Biochemist: Which surface does this 74-residue minibinder cover on its target, a DNA-methyltransferase from Actinomycetes?

Target: MVTTDEQIERVRELVASVPAGRVATYGDIAGAAGLSSARTVGWIMRTDSADLPWHRVVPASGRPASHLARRQLARLELEGVPISGDRIDLTRARHRFPPGSGEHGGEPRADDE

Starting binder: NRPKTKKEKAYEIFEKAAKKFDKKYGKGKLDALFEDGMDEIEERMDAIIAAVEKKDVDAVYEIFEEAYDAYLAR

The predicted pose of the binder on its target:
């Protein structure tokens, strides 16, 4: 069973892995972590991300929150992320996480015991 | 069996409110808000954090409701 701390660290590791010039959505990170929901990622990004490239984690709409948008979009633009107006071009910029070996624990759902 | 950290305790308050929301509005609705309506969440996130620090599950829940209502009104 994965503890809450282990979920948090897995999410942090995935965020840290997003390279400059790329972005991931909250849902992308949750999916790659295998055990987290998007709300968990949102919480971590606001409470435990000071040392992470949090600007590379974006909403699925491609539109950052309005109060963060100027700083976040400016940083992403400097990194070469394609942006049209206030919308990040996820089609071009979306980071693909490597196939997670942890998510493939043999077979579907039987990873528990 | 290890003691829970401050981060774990804070997350538990957040998640209790999230589960209360799921119970009333259905599974997936809050996750959709965090995926598609993160503007509304981010705007209220300082209030959410403050309520979590006070261990006030109902306050967090009410803020989720406010954010969700704003999200649906778009």
């Amino acid at each position: 069973m994965v503890t809450t701390d282990e979920q948090i660290e897995r999410v942090r590791e995935l965020v840290a892995s997003v390279p400059a010039g790329r972005v991931a959505t909250y849902g992308d990170i949750a999916g790659a972590a295998g055990l987290s929901s998007a709300r968990t990622v949102g919480w971590i990004m606001r409470t435990d991300s000071a040392d992470l490239p949090w600007h590379r984690v974006v909403p699925a709409s491609g539109r950052p929150a309005s109060h963060l948008a100027r700083r976040q979009l400016a940083r992403l633009e400097l990194e070469g992320v394609p942006i049209s107006g206030d919308r990040i071009d996820l089609t071009r910029a979306r980071h693909r996480f490597p196939p997670g070996s942890g998510e493939h624990g043999g077979e579907p759902r039987a990873d528990d015991e | 069996n290890r003691p829970k950290t401050k981060k774990e305790k804070a997350y538990e308050i957040f998640e209790k409110a999230a589960k209360k929301f799921d119970k009333k509005y259905g599974k997936g609705k809050l996750d959709a808000l965090f995926e598609d309506g993160m503007d509304e969440i981010e705007e209220r996130m300082d209030a959410i954090i403050a309520a979590v620090e006070k261990k006030d599950v109902d306050a967090v829940y009410e803020i989720f409701e406010e954010a969700y209502d704003a999200y649906l009104a778009r």

Structural biologist: Its three helices cover a mostly helical patch, running from the target's T4 and D5 across R39, W43 and R46 to A65, S66 and H67. All structures and outcomes here are computed, with no experiment behind them.

Biochemist: The binder's F14 rests against target R39 and W43. What does F14M do?

Structural biologist: It is predicted to diminish binding. Methionine keeps the contact with W43 but loses R39, suggesting that a flat ring bridges the two better than a flexible chain.

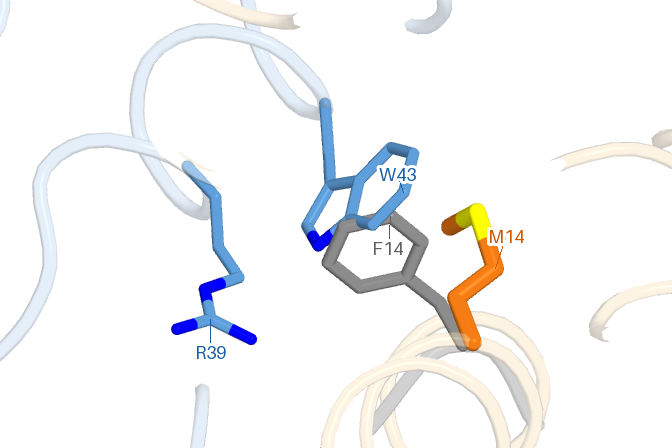
F14M beside target R39 and W43, with the old side chain gray, the new one orange and target residues blue. These views use one predicted model apiece and draw its polar contacts as dashes; some don't hold up in repeat predictions, and the text doesn't count them.

Biochemist: And F14I, against the same pair?

Structural biologist: That variant is expected to be a far weaker binder, and no reliable bound arrangement emerges. Branched isoleucine probably cannot reproduce the ring's reach, so hydrophobicity alone seems insufficient.

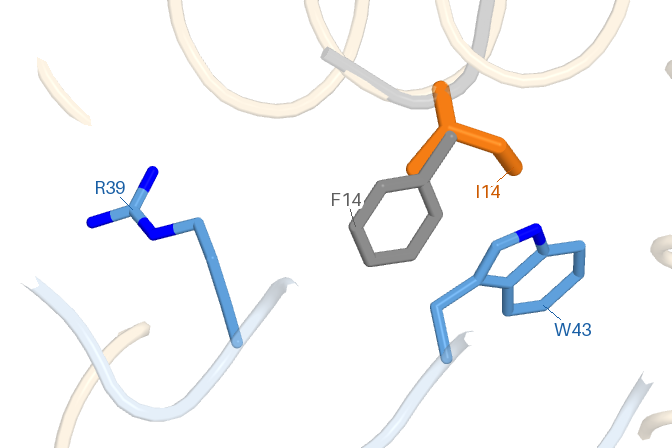
F14I beside target R39 and W43.

Biochemist: Suppose F14M comes with E15Q and D22P, replacing two acids that form salt bridges with target R39?

Structural biologist: A large predicted loss, with no trustworthy placement. Three partners of R39 change at once, and proline may disrupt the first helix, but their shares cannot be separated.

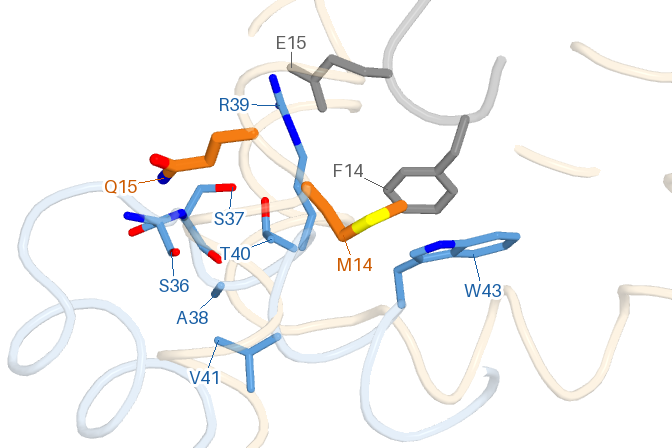
F14M and E15Q laid onto the earlier design's pose, near target R39, T40 and W43.

Biochemist: The binder's E43 only grazes target H67. Does E43Q matter?

Structural biologist: Predicted binding is essentially unchanged. Glutamine makes no persistent target contact, as suits a peripheral position, and is not kept.

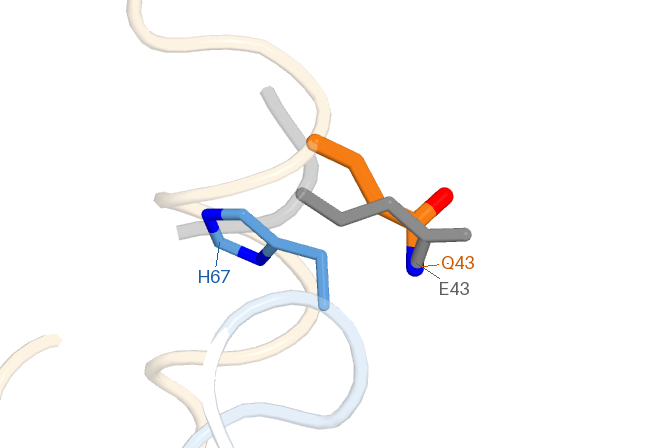
E43Q beside target H67.

Biochemist: Binder E8 lies against target T4 and D5, hydrogen bonding to the D5 backbone despite their like charges. What about E8D?

Structural biologist: It is predicted to bind more weakly. Aspartate keeps the hydrogen bond and the T4 contact but no longer packs against D5. The shorter chain probably gives up packing without escaping the repulsion.

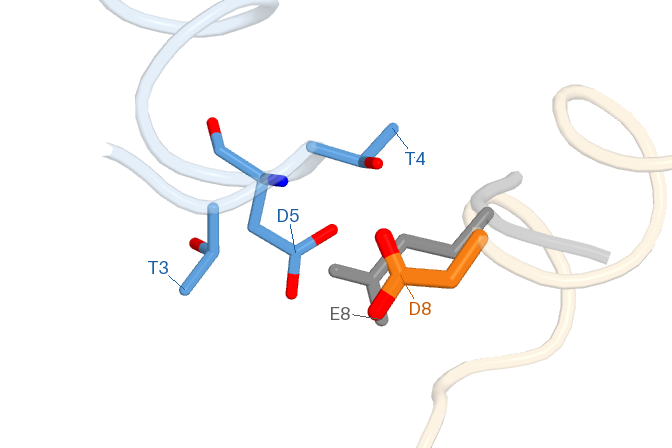
E8D beside target T3, T4 and D5.

Biochemist: Now R2K, E42G and M45F together. Binder R2 pairs with target D5, E42 pairs with target R46 and touches H67, and M45 leans on R46.

Structural biologist: The prediction hardly moves, so the starting sequence remains the working design. Both salt bridges disappear, while phenylalanine spreads across target W43, R46 and T47. The added packing may offset those losses.

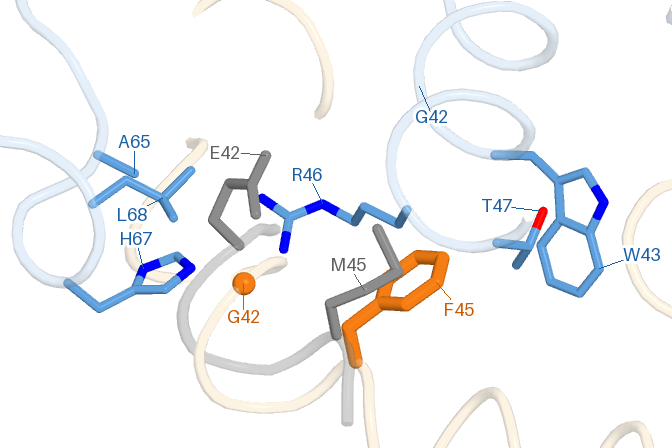
E42G and M45F near target W43, R46, T47 and H67.

Biochemist: Binder D31 touches target S37 and forms a salt bridge with R39. How does D31S fare?

Structural biologist: It is expected to bind about as well, and is not adopted. Serine merely brushes target S37 and A38, so this bridge looks dispensable, perhaps because binder E15 and D22 also pair with R39.

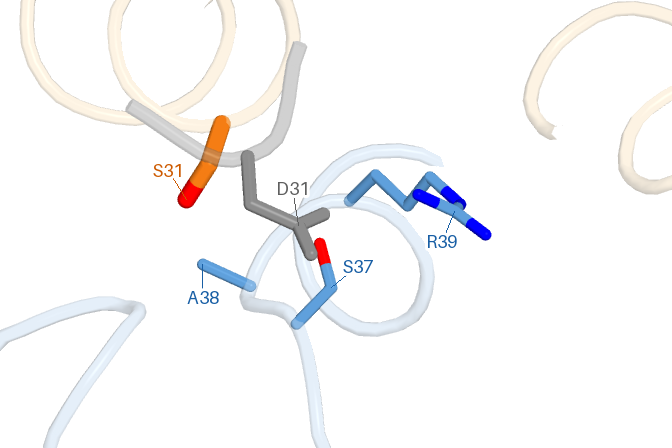
D31S beside target S37, A38 and R39.

Biochemist: What about R2D, F14S and D31I, whose original residues contact target D5, S37, R39 and W43?

Structural biologist: Together they are predicted to diminish binding sharply, leaving no dependable complex. Losing the ring at position 14 is a plausible cause, though an acid near target D5 or the isoleucine could contribute.

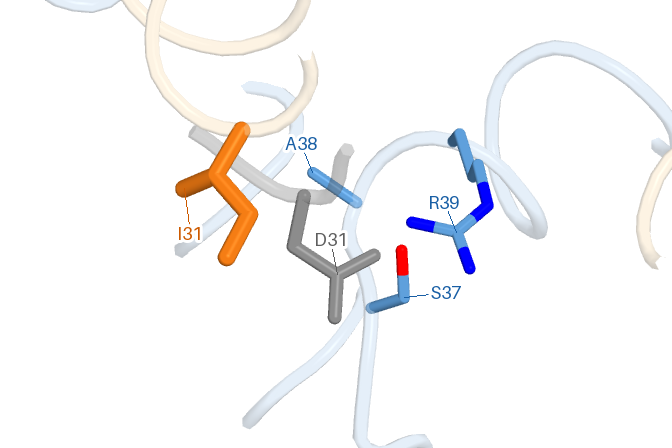
D31I beside target S37, A38 and R39.

Biochemist: Binder D39 sits against target A65 and hydrogen bonds to the S66 backbone. What happens with D39W?

Structural biologist: Predicted binding stays level, and the working design stands. Tryptophan lies against target H67 instead, apparently an even trade.

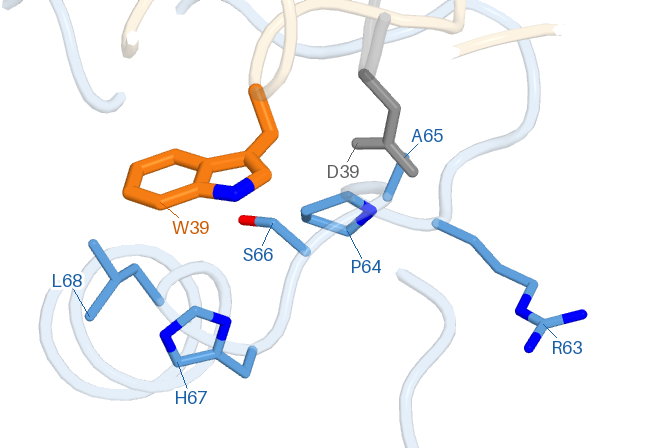
D39W near target A65, S66 and H67.

Biochemist: And D39V, replacing that same aspartate?

Structural biologist: A predicted gain, and it becomes the working design. Valine packs against target S66 while its backbone hydrogen bonds to that of A65. Binder E42 also gains a bond to the target's H67 backbone, and binder M38 reaches R46, so the third helix may settle more snugly.

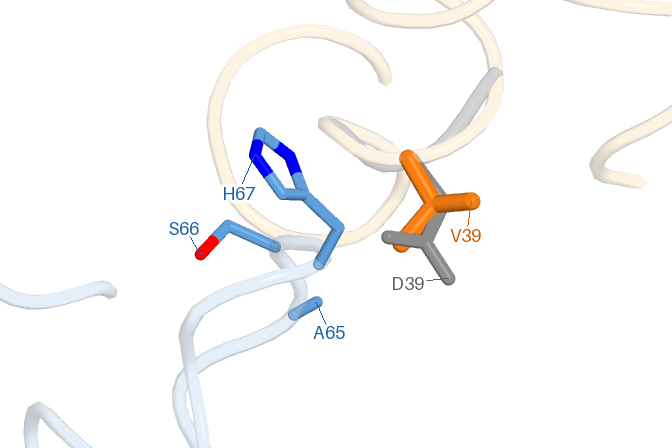
D39V near target A65, S66 and H67, with the old binder laid onto the new pose.

Biochemist: Binder F34 covers target R39 and G42. What does adding a hydroxyl with F34Y do?

Structural biologist: The variant is expected to be a weaker binder. Tyrosine touches the same residues, so its own contacts don't explain this. Nearby contacts reshuffle, including lost hydrogen bonds to the target's R39 and H67 backbones, perhaps to accommodate the hydroxyl.

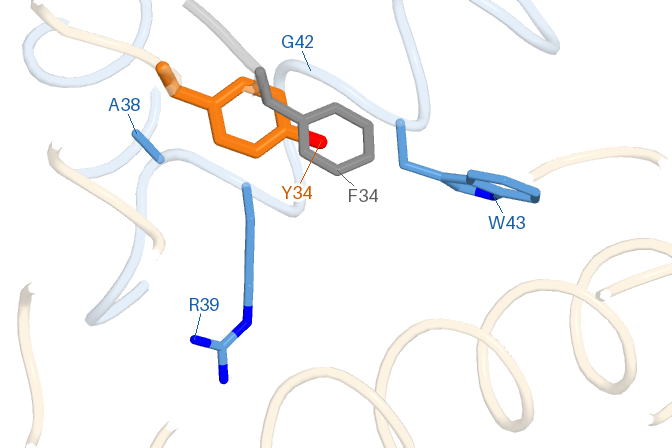
F34Y near target R39 and G42.

Biochemist: Next come D36Y, V39D and M45F. Binder D36 hydrogen bonds to target S61, V39 meets A65 and S66, and M45 now touches W43 and R46.

Structural biologist: This combination is predicted to bind more tightly, and all three are carried forward, including the return to aspartate. Binder Y36 packs against target A60 and S61, and neighbouring E35 gains backbone hydrogen bonds to both. Binder D39 bonds to target S66, while F45 keeps methionine's partners. A closer fit along that loop may explain it, but no single substitution can take the credit.

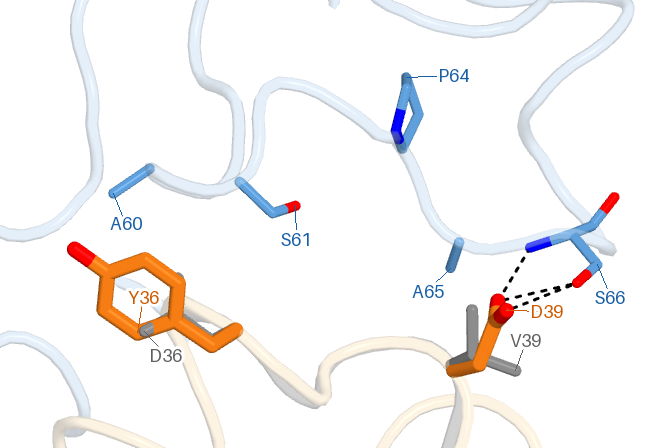
V39D and D36Y near target A60, S61, A65 and S66, with the old binder laid onto the new pose.

Biochemist: Back at binder F14, still against target R39 and W43, what does F14Y give?

Structural biologist: It is predicted to boost binding greatly, and joins the working design. Tyrosine preserves both ring contacts and adds a hydrogen bond to the R39 backbone. The ring probably holds the hydroxyl just where a partner is available.

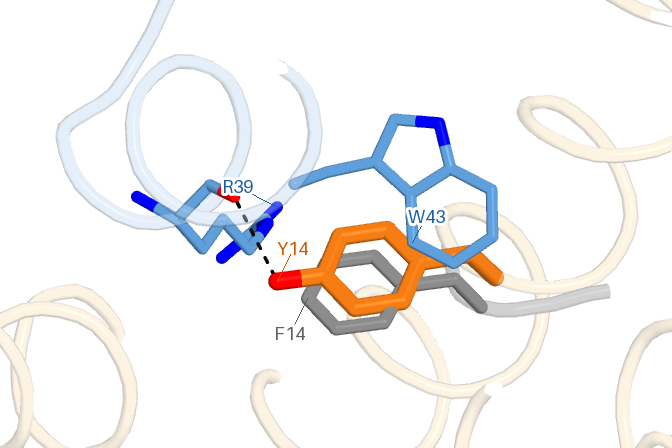
F14Y beside target R39 and W43.

Biochemist: Binder Y11 nestles among target T4, T40 and W43, hydrogen bonding to T40. And Y11R?

Structural biologist: The predicted loss is large. Arginine pairs with target D5, bonds to the T3 backbone and touches I8 and W43, but leaves T4 and T40. Binder E8 loses contacts too. A new salt bridge apparently cannot replace the ring's fit.

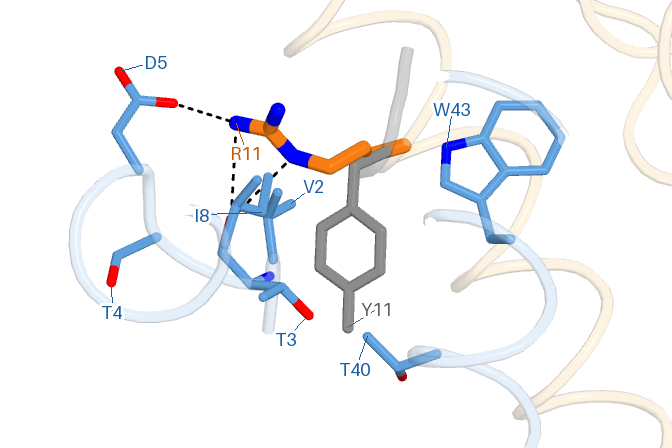
Y11R near target T3, T4, D5, I8, T40 and W43.

Biochemist: Consider E15W, D22W and F45Y. The acids pair with target R39, and the phenylalanine lies on target W43 and R46.

Structural biologist: That variant is predicted to bind far more weakly, with no convincing docked structure. Swapping two salt bridges for bulky rings is a likely reason, although the tyrosine's effect is not isolated.

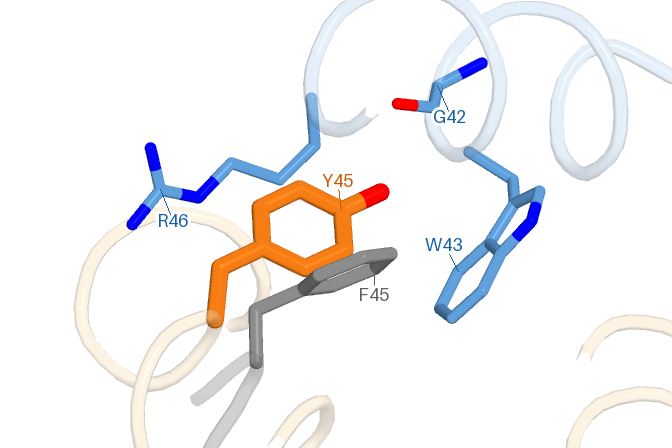
F45Y beside target G42, W43 and R46.

Biochemist: Binder D31 now touches target A38 and holds R39 by both backbone and side chain. What does D31K do?

Structural biologist: It is predicted to diminish binding severely. Lysine finds no stable target partner. Since serine was tolerated in the starting design, placing a positive charge near R39 is a likelier cause than simply losing the acid.

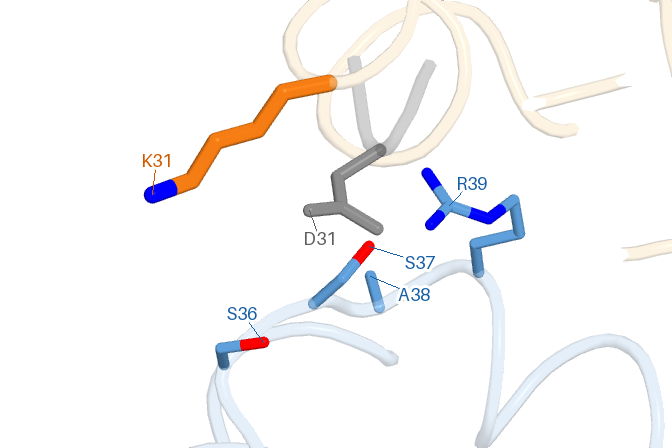
D31K near target S37, A38 and R39.

Biochemist: Binder A10 just skims target W43. How about A10L?

Structural biologist: No appreciable change is predicted, and alanine stays. Leucine also makes only glancing contact with W43, so its extra bulk seems to go unused.

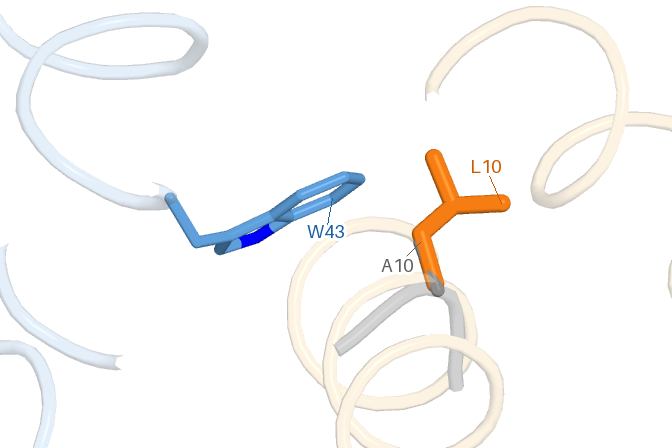
A10L beside target W43.

Biochemist: Binder E35 packs against target Y26 and A60 and hydrogen bonds with G27, A60 and S61. What follows from E35W?

Structural biologist: A much weaker binder is expected. Tryptophan only leans on target G27, and the binder shifts position. The bulky ring probably cannot replace a carboxylate that accepts hydrogen bonds from the target's backbone.

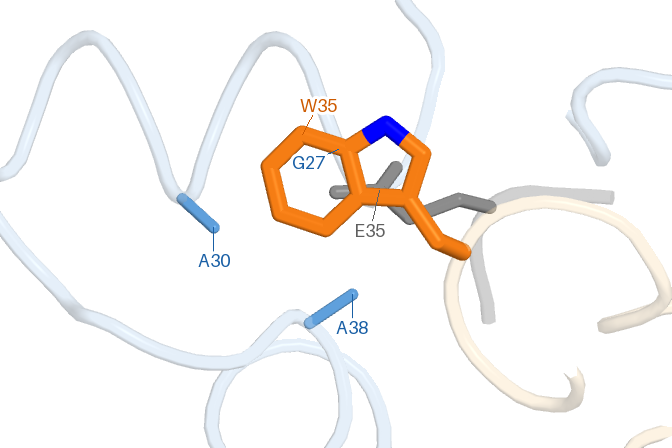
E35W near target G27, A30 and A38, with the old binder laid onto the new pose.

Biochemist: And Y14F, E15W and F45E? The tyrosine meets target R39 and W43, the glutamate pairs with R39, and the phenylalanine covers W43 and R46.

Structural biologist: A steep predicted loss, and the binder cannot be placed reliably. Undoing F14Y probably contributes, but a salt bridge and an aromatic contact are removed alongside it.

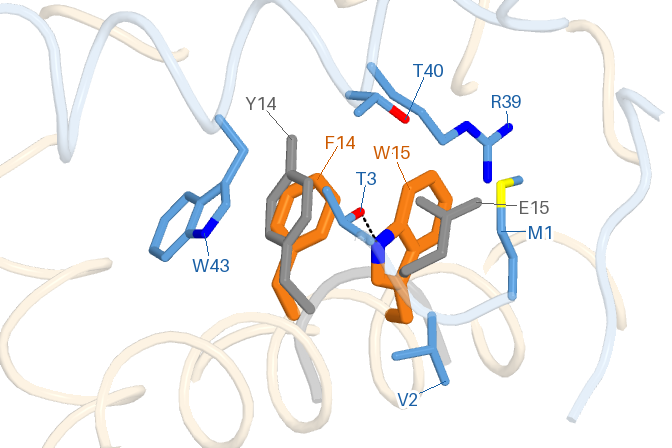
Y14F and E15W near target R39, T40 and W43.

Biochemist: Which design comes out best, then?

Structural biologist: The one carrying F14Y, D36Y and M45F, which is predicted to bind far more tightly than the start, with a confidently modelled interface.

Final binder: NRPKTKKEKAYEIYEKAAKKFDKKYGKGKLDALFEYGMDEIEERFDAIIAAVEKKDVDAVYEIFEEAYDAYLAR

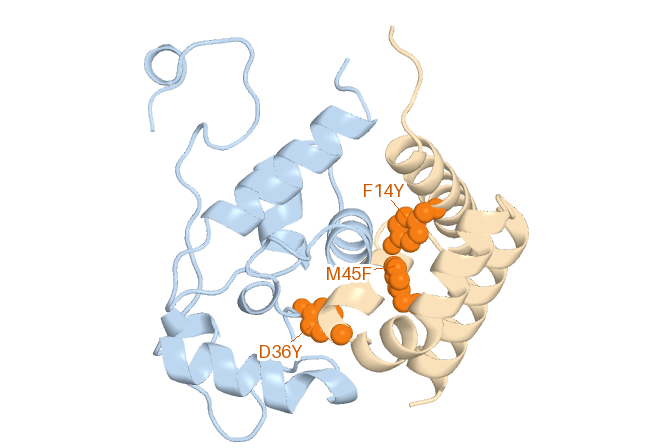
The final complex, with the target pale blue, the binder pale orange and side chains that differ from the start as orange spheres.

Biochemist: So what does this target want from a binder?

Structural biologist: The predictions favor aromatic rings around target R39 and W43: tyrosine at binder positions 11 and 14, each packing and hydrogen bonding, and phenylalanine at 34. Acids at binder 15 and 22 complement R39, though they only change in combinations. Along the target's A60 and S61 loop, the predictions favor binder E35 with its hydrogen bonds. Binder Y36 on that loop and F45 over target W43 and R46 are supported only as part of a group.

Binder positions 10, 39 and 43 look more forgiving. The things to avoid are a nonaromatic residue at 14, arginine at 11, a shorter acid at 8, positive charge at 31, a hydroxyl on the ring at 34 and tryptophan at 35.